# Reading a nanobody interface with nicotine blue oxidoreductase

The target is nicotine blue oxidoreductase (nboR) from Paenarthrobacter nicotinovorans, possibly just one domain of it.

Target sequence: MGDTDLPCVTGVLLAAGAGKRLGRGPKALLPYRGRTLVEDAAETMLVGGCHEVVIVLGANAQAVCARANLEPYRIVVNHDWSSGMGSSYLAGDAAAHTKNHILVALVDQPGLSVTTVGRLLVSHRPGRISSAAYSSLDSPRVLRRGHPMVIDAGLRPAVASTVSGDAGARVFLRQKPWLVDLIDCSDESTGEDVDTVEQMYRLL

Starting nanobody sequence: EVQLLESGGGEVQPGGSLRLSCAASGFTFSSYAISWYRQAPGKQREWVSEISSGGSTYYAESVKGRFTISRDNAKNTLYLQMSSLRAEDTAVYYCARNDLYKGWFRDYFDIWGQGTLVTVKP

This is the structural model for those sequences.
């Protein structure tokens, strides 16, 4: 079973933040494309080719579970969510089968598409990180690393060790830039987040 | 108001030492990872070092073994001890605060200092 051309991938959706800067309740529950942000992202990851999806909740886990249909997915509640994104990453990583790659997505970044997920999975090379990347109209020749990203099963322990030292994954990526493949997804999305009231237009 | 203010720059001969400071105000300093960046004339800004909220330290390969980053949370101050300085270390040095959530996977620095100049002269 381990000699197929398509290794198993666990989607890890990071959705633990409180959303306080928006003042609109949990960001995971914001309306998007006929569902909540969390439902849309999780379904997109599954349809795009992830074998399962782990959703990491935190600040408002009970409210999110009560108001979103998350039955098809595995839920992990991170009680240490307020320490930052690192504890949520570790919780999601720990829930994924050790032999799987993980595809990491953020609920904050709307516009995830089935095409983007599929492109990352098809483009992924063993022993590497495959990162969606985006350009802007202002700088169309410059790709910026964004989400989602695929972390090869073989690299998961090294990334987790860096994160357990309370650094962000950005430190690992900065120290080992030769391990990162940038995959242009600018045709599918801007790669921008929704964090403030002024940015809410990105959900339309 | 959230601020970072660098100091301690100056002129030094090759092989010399300087200690930079970055005074933080207006936020809970101990909760954030803070980085040093530098920018030489005509060059892009370059990451130098970072210290996490828990005290773990990270260095660019070009400064490893010569620079030491540290923090004093009681004084809300970040430090960069620079030794064995070389001409290529000449730059304006900046401290920058990494956002707790957006800055986890990518460099997202929401607050920057104004910079302090380090000049290494023969």
């Amino acid at each position: 079973m381990g000699d197929t051309d398509l290794p198993c991938v666990t989607g890890v959706l990071l959705a633990a933040g409180a959303g306080k800067r928006l003042g609109r309740g949990p960001k995971a529950l914001l309306p998007y494309r006929g569902r909540t942000l969390v439902e849309d992202a999780a379904e997109t990851m599954l349809v795009g080719g992830c074998h399962e999806v782990v959703i990491v909740l935190g600040a408002n886990a009970q409210a999110v579970c009560a108001r979103a249909n998350l039955e098809p997915y595995r839920i992990v509640v991170n009680h240490d969510w307020s320490s930052g994104m690192g504890s949520s990453y570790l919780a999601g990583d720990a829930a994924a089968h050790t032999k799987n790659h993980i595809l990491v997505a953020l609920v904050d970044q709307p516009g995830l598409s089935v095409t983007t997920v599929g492109r990352l999975l098809v483009s992924h090379r063993p022993g590497r990180i495959s990162s969606a990347a985006y350009s802007s109209l202002d700088s169309p020749r410059v790709l910026r690393r964004g989400h989602p990203m695929v972390i090869d099963a073989g690299l998961r322990p090294a990334v987790a060790s860096t994160v357990s030292g309370d650094a962000g994954a950005r430190v690992f990526l900065r120290q080992k830039p030769w391990l990162v493949d940038l995959i242009d997804c600018s045709d599918e999305s801007t790669g921008e987040d929704v964090d403030t009231v002024e940015q809410m237009y990105r959900l339309l | 108001e959230v601020q970072l203010l660098e100091s301690g720059g100056g002129e030094v001969q090759p092989g010399g030492s300087l200690r930079l400071s970055c005074a933080a105000s207006g936020f809970t300093f101990s909760s954030y990872a803070i980085s040093w960046y530098r920018q030489a004339p005509g060059k892009q800004r370059e990451w130098v070092s970072e210290i996490s909220s828990g005290g773990s330290t990270y260095y660019a390969e070009s400064v490893k073994g010569r620079f030491t980053i540290s923090r004093d949370n009681a004084k809300n101050t970040l430090y960069l001890q620079m030794s064995s300085l070389r001409a290529e270390d000449t730059a304006v040095y900046y401290c920058a605060r990494n956002d707790l959530y957006k800055g986890w996977f990518r460099d997202y620095f929401d607050i920057w200092g104004q910079g302090t100049l380090v000049t290494v002269k023969p």

The site spans target helices (including M85, Y89, R170, R174 and D195), strands (V104, L106 and M149) and loops (including R21, R144 to P148, and D166). The binder faces it with CDR2, CDR3 and nearby framework. Numbering runs sequentially along each chain, with no antibody scheme. Target residues are always marked as such, and all others are the binder's.

The structures here are computed, so every effect on binding is a prediction, not a measurement. Each mutant is built on and compared with the current lead, initially the starting nanobody.

## CDR3 and the target helices

Problem: What does K102H, which puts a shorter, mostly neutral side chain in the middle of CDR3, do to the design?

Solution: The mutant is predicted to bind worse. K102 rests against target D193 and D195 and forms a salt bridge with the latter. The histidine cannot be placed reliably, so blaming the lost charge pair is only an inference. K102 stays.

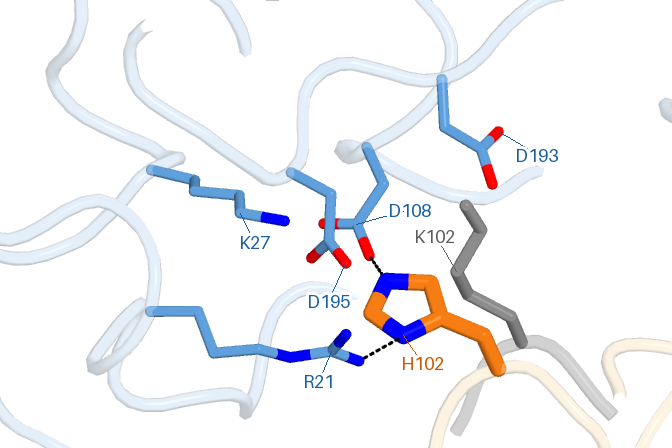
K102H near target D193 and D195, with the old side chain in gray, the new one in orange and target residues in blue. Dashes in these pictures mark polar contacts in a single prediction; a bond that most other predictions lack is treated as absent in the text.

Problem: How does N98M fare, trading an amide near the start of CDR3 for a flexible, nonpolar chain?

Solution: Predicted binding is about the same. N98 both touches and hydrogen-bonds to target R170, while methionine keeps only the packing. That hydrogen bond therefore seems replaceable. The edit is not kept.

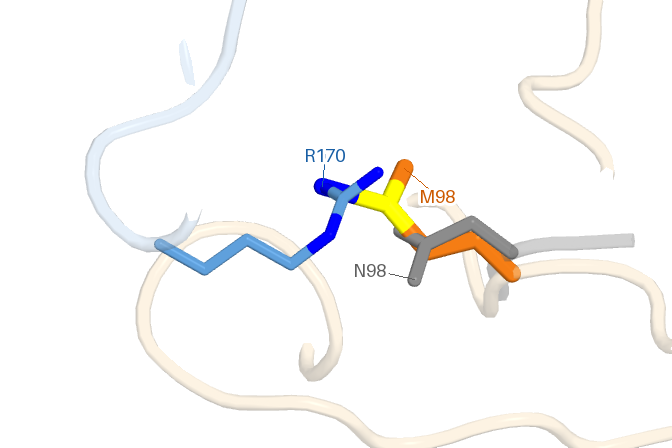
N98M beside target R170.

Problem: What about N98D, which keeps the shape of asparagine but adds a negative charge?

Solution: The predicted effect is probably negative. An acid might seem a natural partner for target R170, but the modeled position of the aspartate is too uncertain for contacts to explain the result. The current lead is unchanged.

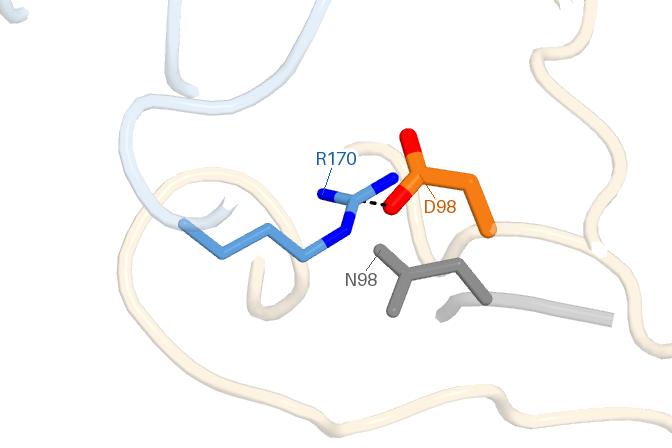
N98D beside target R170.

Problem: And N98E, with the same charge on a chain one carbon longer?

Solution: This mutant is predicted to bind better and becomes the current lead. E98 still lies against target R170 and now forms salt bridges with both target R170 and R174. Framework Y37 also gains a hydrogen bond to target R174, although G103 and W104 each lose a backbone bond. Since aspartate does not help, reach probably matters along with charge.

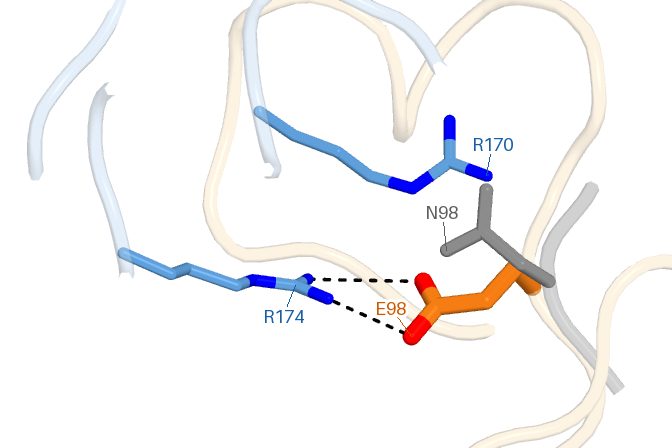
N98E with target R170 and R174.

## Along the CDR3 loop

Problem: What happens when E98L removes that acid and F105W enlarges an aromatic ring farther along CDR3?

Solution: The predicted effect is roughly neutral, and the binder shifts its pose. L98 touches target R170 but forms no salt bridges. Like F105, W105 sits against target L106 and M149, but it leaves target V104 and spreads over target R145 to H147. A gain at one position may offset a loss at the other, though this pair cannot show that. Neither edit is carried forward.

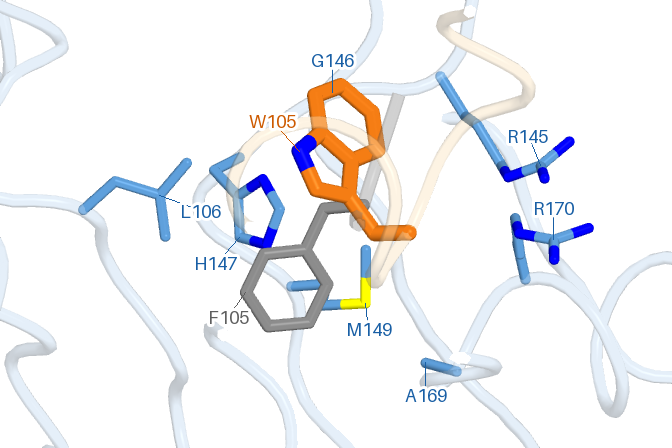
F105W among target L106, R145, G146, H147 and M149.

Problem: Does making CDR3 more polar, through L100H and Y108E, change the prediction?

Solution: Hardly at all. L100 only grazes target M85, and histidine just brushes target M85 and D166. Y108 has no consistent partner, while E108 lies near the like charge of target D193. Neither original side chain appears to contribute much, and the current lead stands.

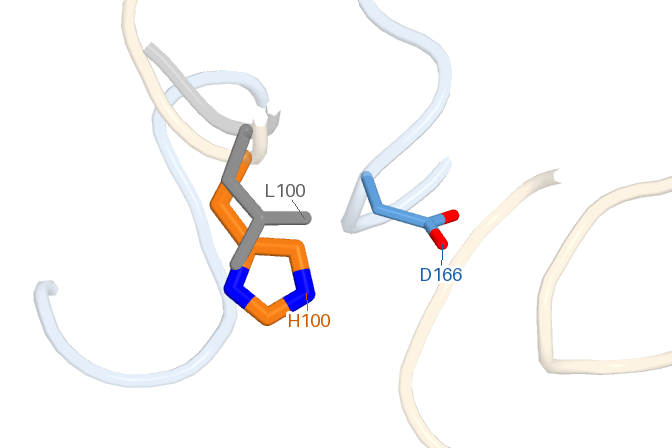
L100H near target D166.

## The CDR2 face

Problem: E50Y replaces an acid in CDR2 with an aromatic ring, while L100E adds an acid to CDR3. What is the net result?

Solution: The predicted effect is positive, and both edits enter the current lead. E50 forms salt bridges with target R170 and R174, whereas Y50 lies against target A167 and R170. The backbones of E100 and D99 now hydrogen-bond to target R170, and S56 bonds to target D166. With E98 already pairing with both arginines, a ring at position 50 may be more useful than another acid. Neither edit is tested alone, so the credit cannot be divided.

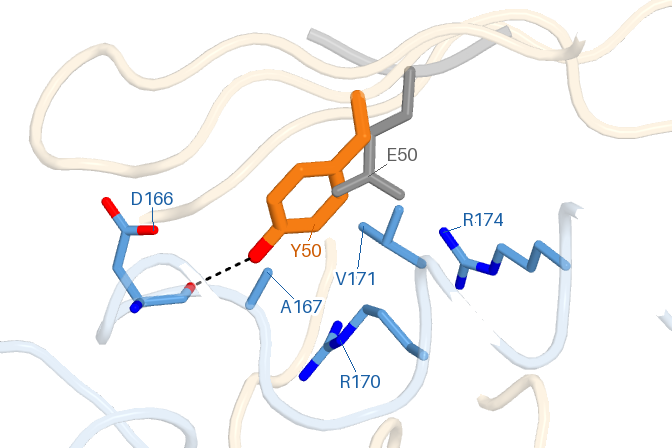
E50Y with target D166, A167, R170, V171 and R174.

Problem: How does another CDR2 tyrosine, introduced by S56Y, compare?

Solution: It is predicted to bind worse. The small hydroxyl of S56 bonds to target D166, but tyrosine finds no lasting contact. Y50 picks up hydrogen bonds, yet Y58 loses its packing with target A167, as does F105 with target L106. A short polar group seems to suit the spacing here, and S56 remains.

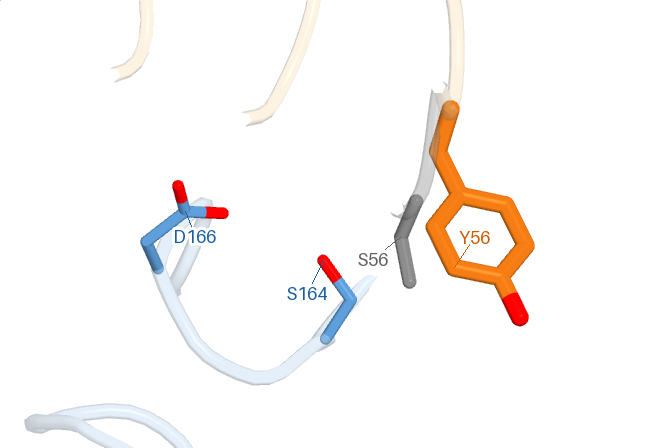
S56Y near target S164 and D166.

## CDR3 and the target loops

Problem: What follows from R106V, which swaps a long, charged CDR3 residue for a small, branched one?

Solution: Little changes in predicted binding. R106 touches target G146, bonds to the backbone of target G191 and forms a salt bridge with target D193. Valine gives up those polar links and nestles against target R145 and G146. Close packing may compensate, but the edit is not adopted.

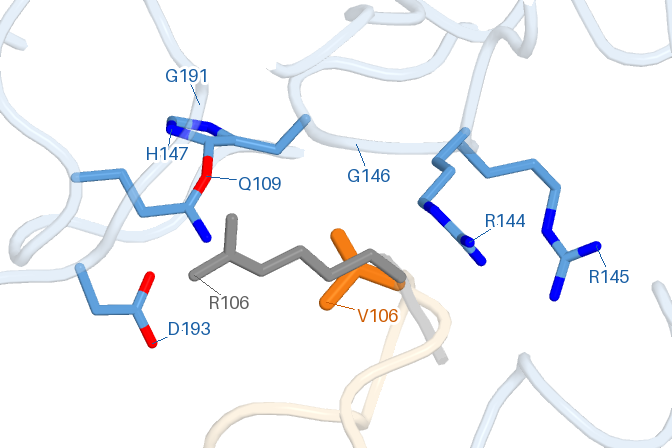
R106V with target R145, G146, G191 and D193.

Problem: What if R106N puts a small amide there instead?

Solution: Here the predicted effect is negative. Asparagine only skims target R145 to H147, G191 and D193, and K102 loses its salt bridge to target D195. It apparently surrenders the interactions of arginine without the snug fit of valine. The current lead holds.

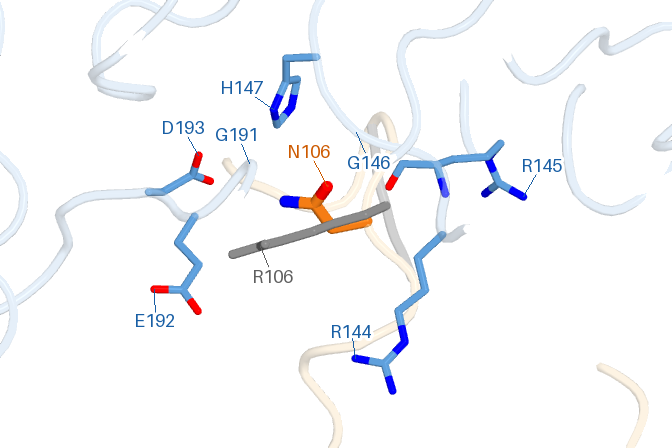
R106N with target R145, G146, H147, G191 and D193.

Problem: Where does R106T, with a side chain both branched and polar, fall?

Solution: Threonine is predicted to bind better, and this mutant becomes the current lead. T106 drops the polar links of arginine and fits against target G146 and H147. Elsewhere, Y50 bonds to target R170, Y58 bonds to target D166, and Y101 meets target D108. Taken together, the substitutions suggest that branching close to the backbone suits this loop. The local contacts do not explain why threonine outperforms valine.

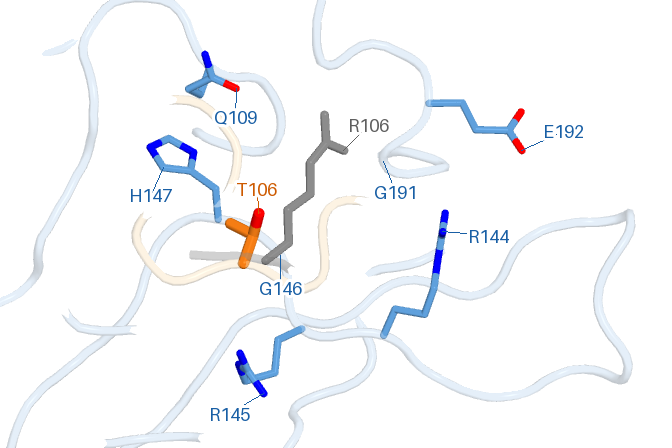
R106T beside target R144, R145, G146 and H147.

## The middle of CDR3

Problem: What is the effect of G103E, which gives a CDR3 glycine an acidic side chain?

Solution: The mutant is predicted to bind far worse. G103 bonds to target R170 through its backbone. Glutamate instead touches target M85 and forms a salt bridge with target K27, but it also sits near the acids of target D108 and D195. The binder shifts, separating Y50 from target R170 and breaking the bond between S56 and target D166. Added bulk and repulsion are both plausible causes. G103 is retained.

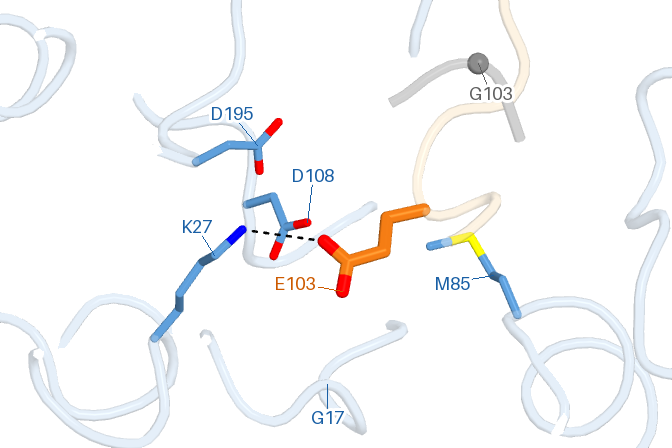
G103E with target K27, M85, D108 and D195, with the old binder superimposed on the new pose.

Problem: How does CDR3 respond to a large ring from E100W together with a charge reversal from K102E?

Solution: The predicted effect is strongly negative, and neither edit is kept. W100 has no stable contact to replace the backbone bond from E100 to target R170. E102 exchanges the salt bridge with target D195 for one with target K27, while facing target D108, D193 and D195. Repulsion from this acidic cluster is a reasonable inference, although E100W may share the blame.

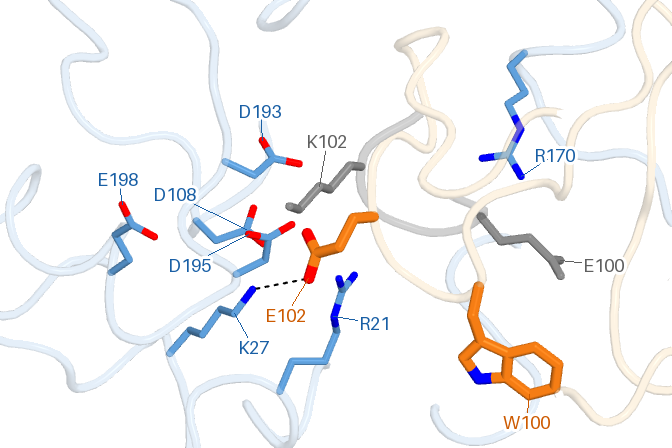
K102E and E100W with target K27, D108, R170, D193 and D195.

Problem: What about S35Q in CDR1 with K102R in CDR3, two edits that lengthen side chains without altering charge?

Solution: This pair is predicted to bind far worse, leaving the current lead in place. Q35 preserves the hydrogen bond from S35 to target R174. R102 keeps the salt bridge to target D195 and adds one to target D193, so the local contacts do not explain the drop. Farther away, Y50 loses its hold on target R170, and S56 its bond to target D166, though other CDR2 contacts form. Either larger residue might be disturbing the fit of CDR2.

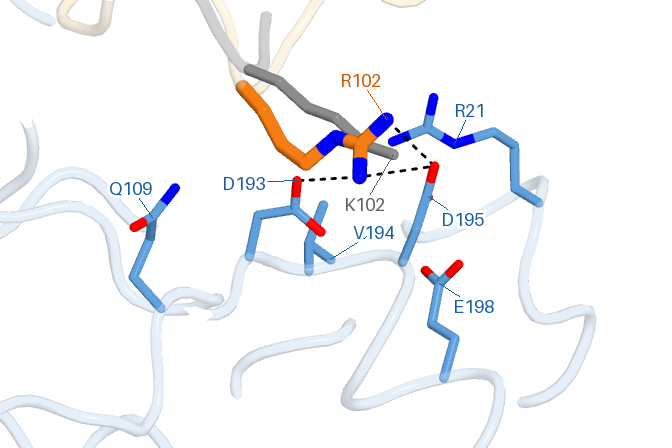
K102R with target R21, D193, V194 and D195.

## The whole interface

The best design in the series is the R106T mutant, which also carries E50Y, N98E and L100E. It is predicted to bind far better than the starting nanobody, with moderate confidence in the modeled interface.

Final sequence: EVQLLESGGGEVQPGGSLRLSCAASGFTFSSYAISWYRQAPGKQREWVSYISSGGSTYYAESVKGRFTISRDNAKNTLYLQMSSLRAEDTAVYYCAREDEYKGWFTDYFDIWGQGTLVTVKP

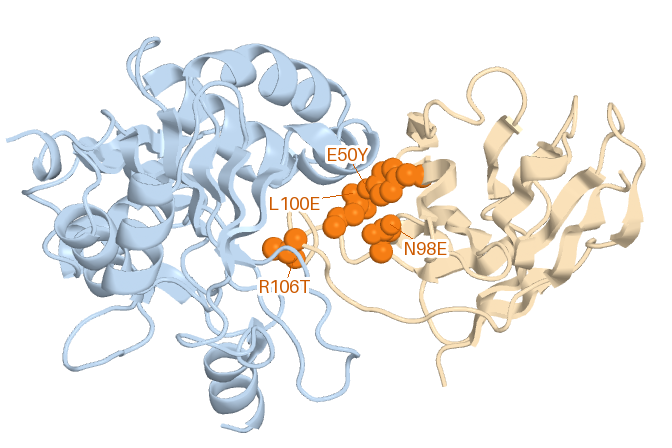
The final complex, with the target in pale blue, the binder in pale orange and the side chains changed by E50Y, N98E, L100E and R106T as orange spheres.

In the model, CDR3 aromatics supply the hydrophobic center. Y101 and W104 cover target M85, W104 also reaches target Y89, and F105 meets target V104, L106 and M149. None is edited alone, so their importance is inferred from contacts.

Around them, the predictions favor an acid at position 98 long enough to reach target R170 and R174, and Y50 together with E100 beside target R170. They also favor a small hydrogen-bonding residue at 56 for target D166, lysine at 102 for target D195, glycine at 103, and threonine at 106 against target G146 and H147.

They disfavor a bulky ring at 56, histidine at 102, asparagine at 106 and probably aspartate at 98. Mutants that bring an acid near target D108 and D195 are predicted to bind far worse. Even an extra salt bridge can accompany a poorer prediction, so weigh each new contact against what the rest of the interface loses.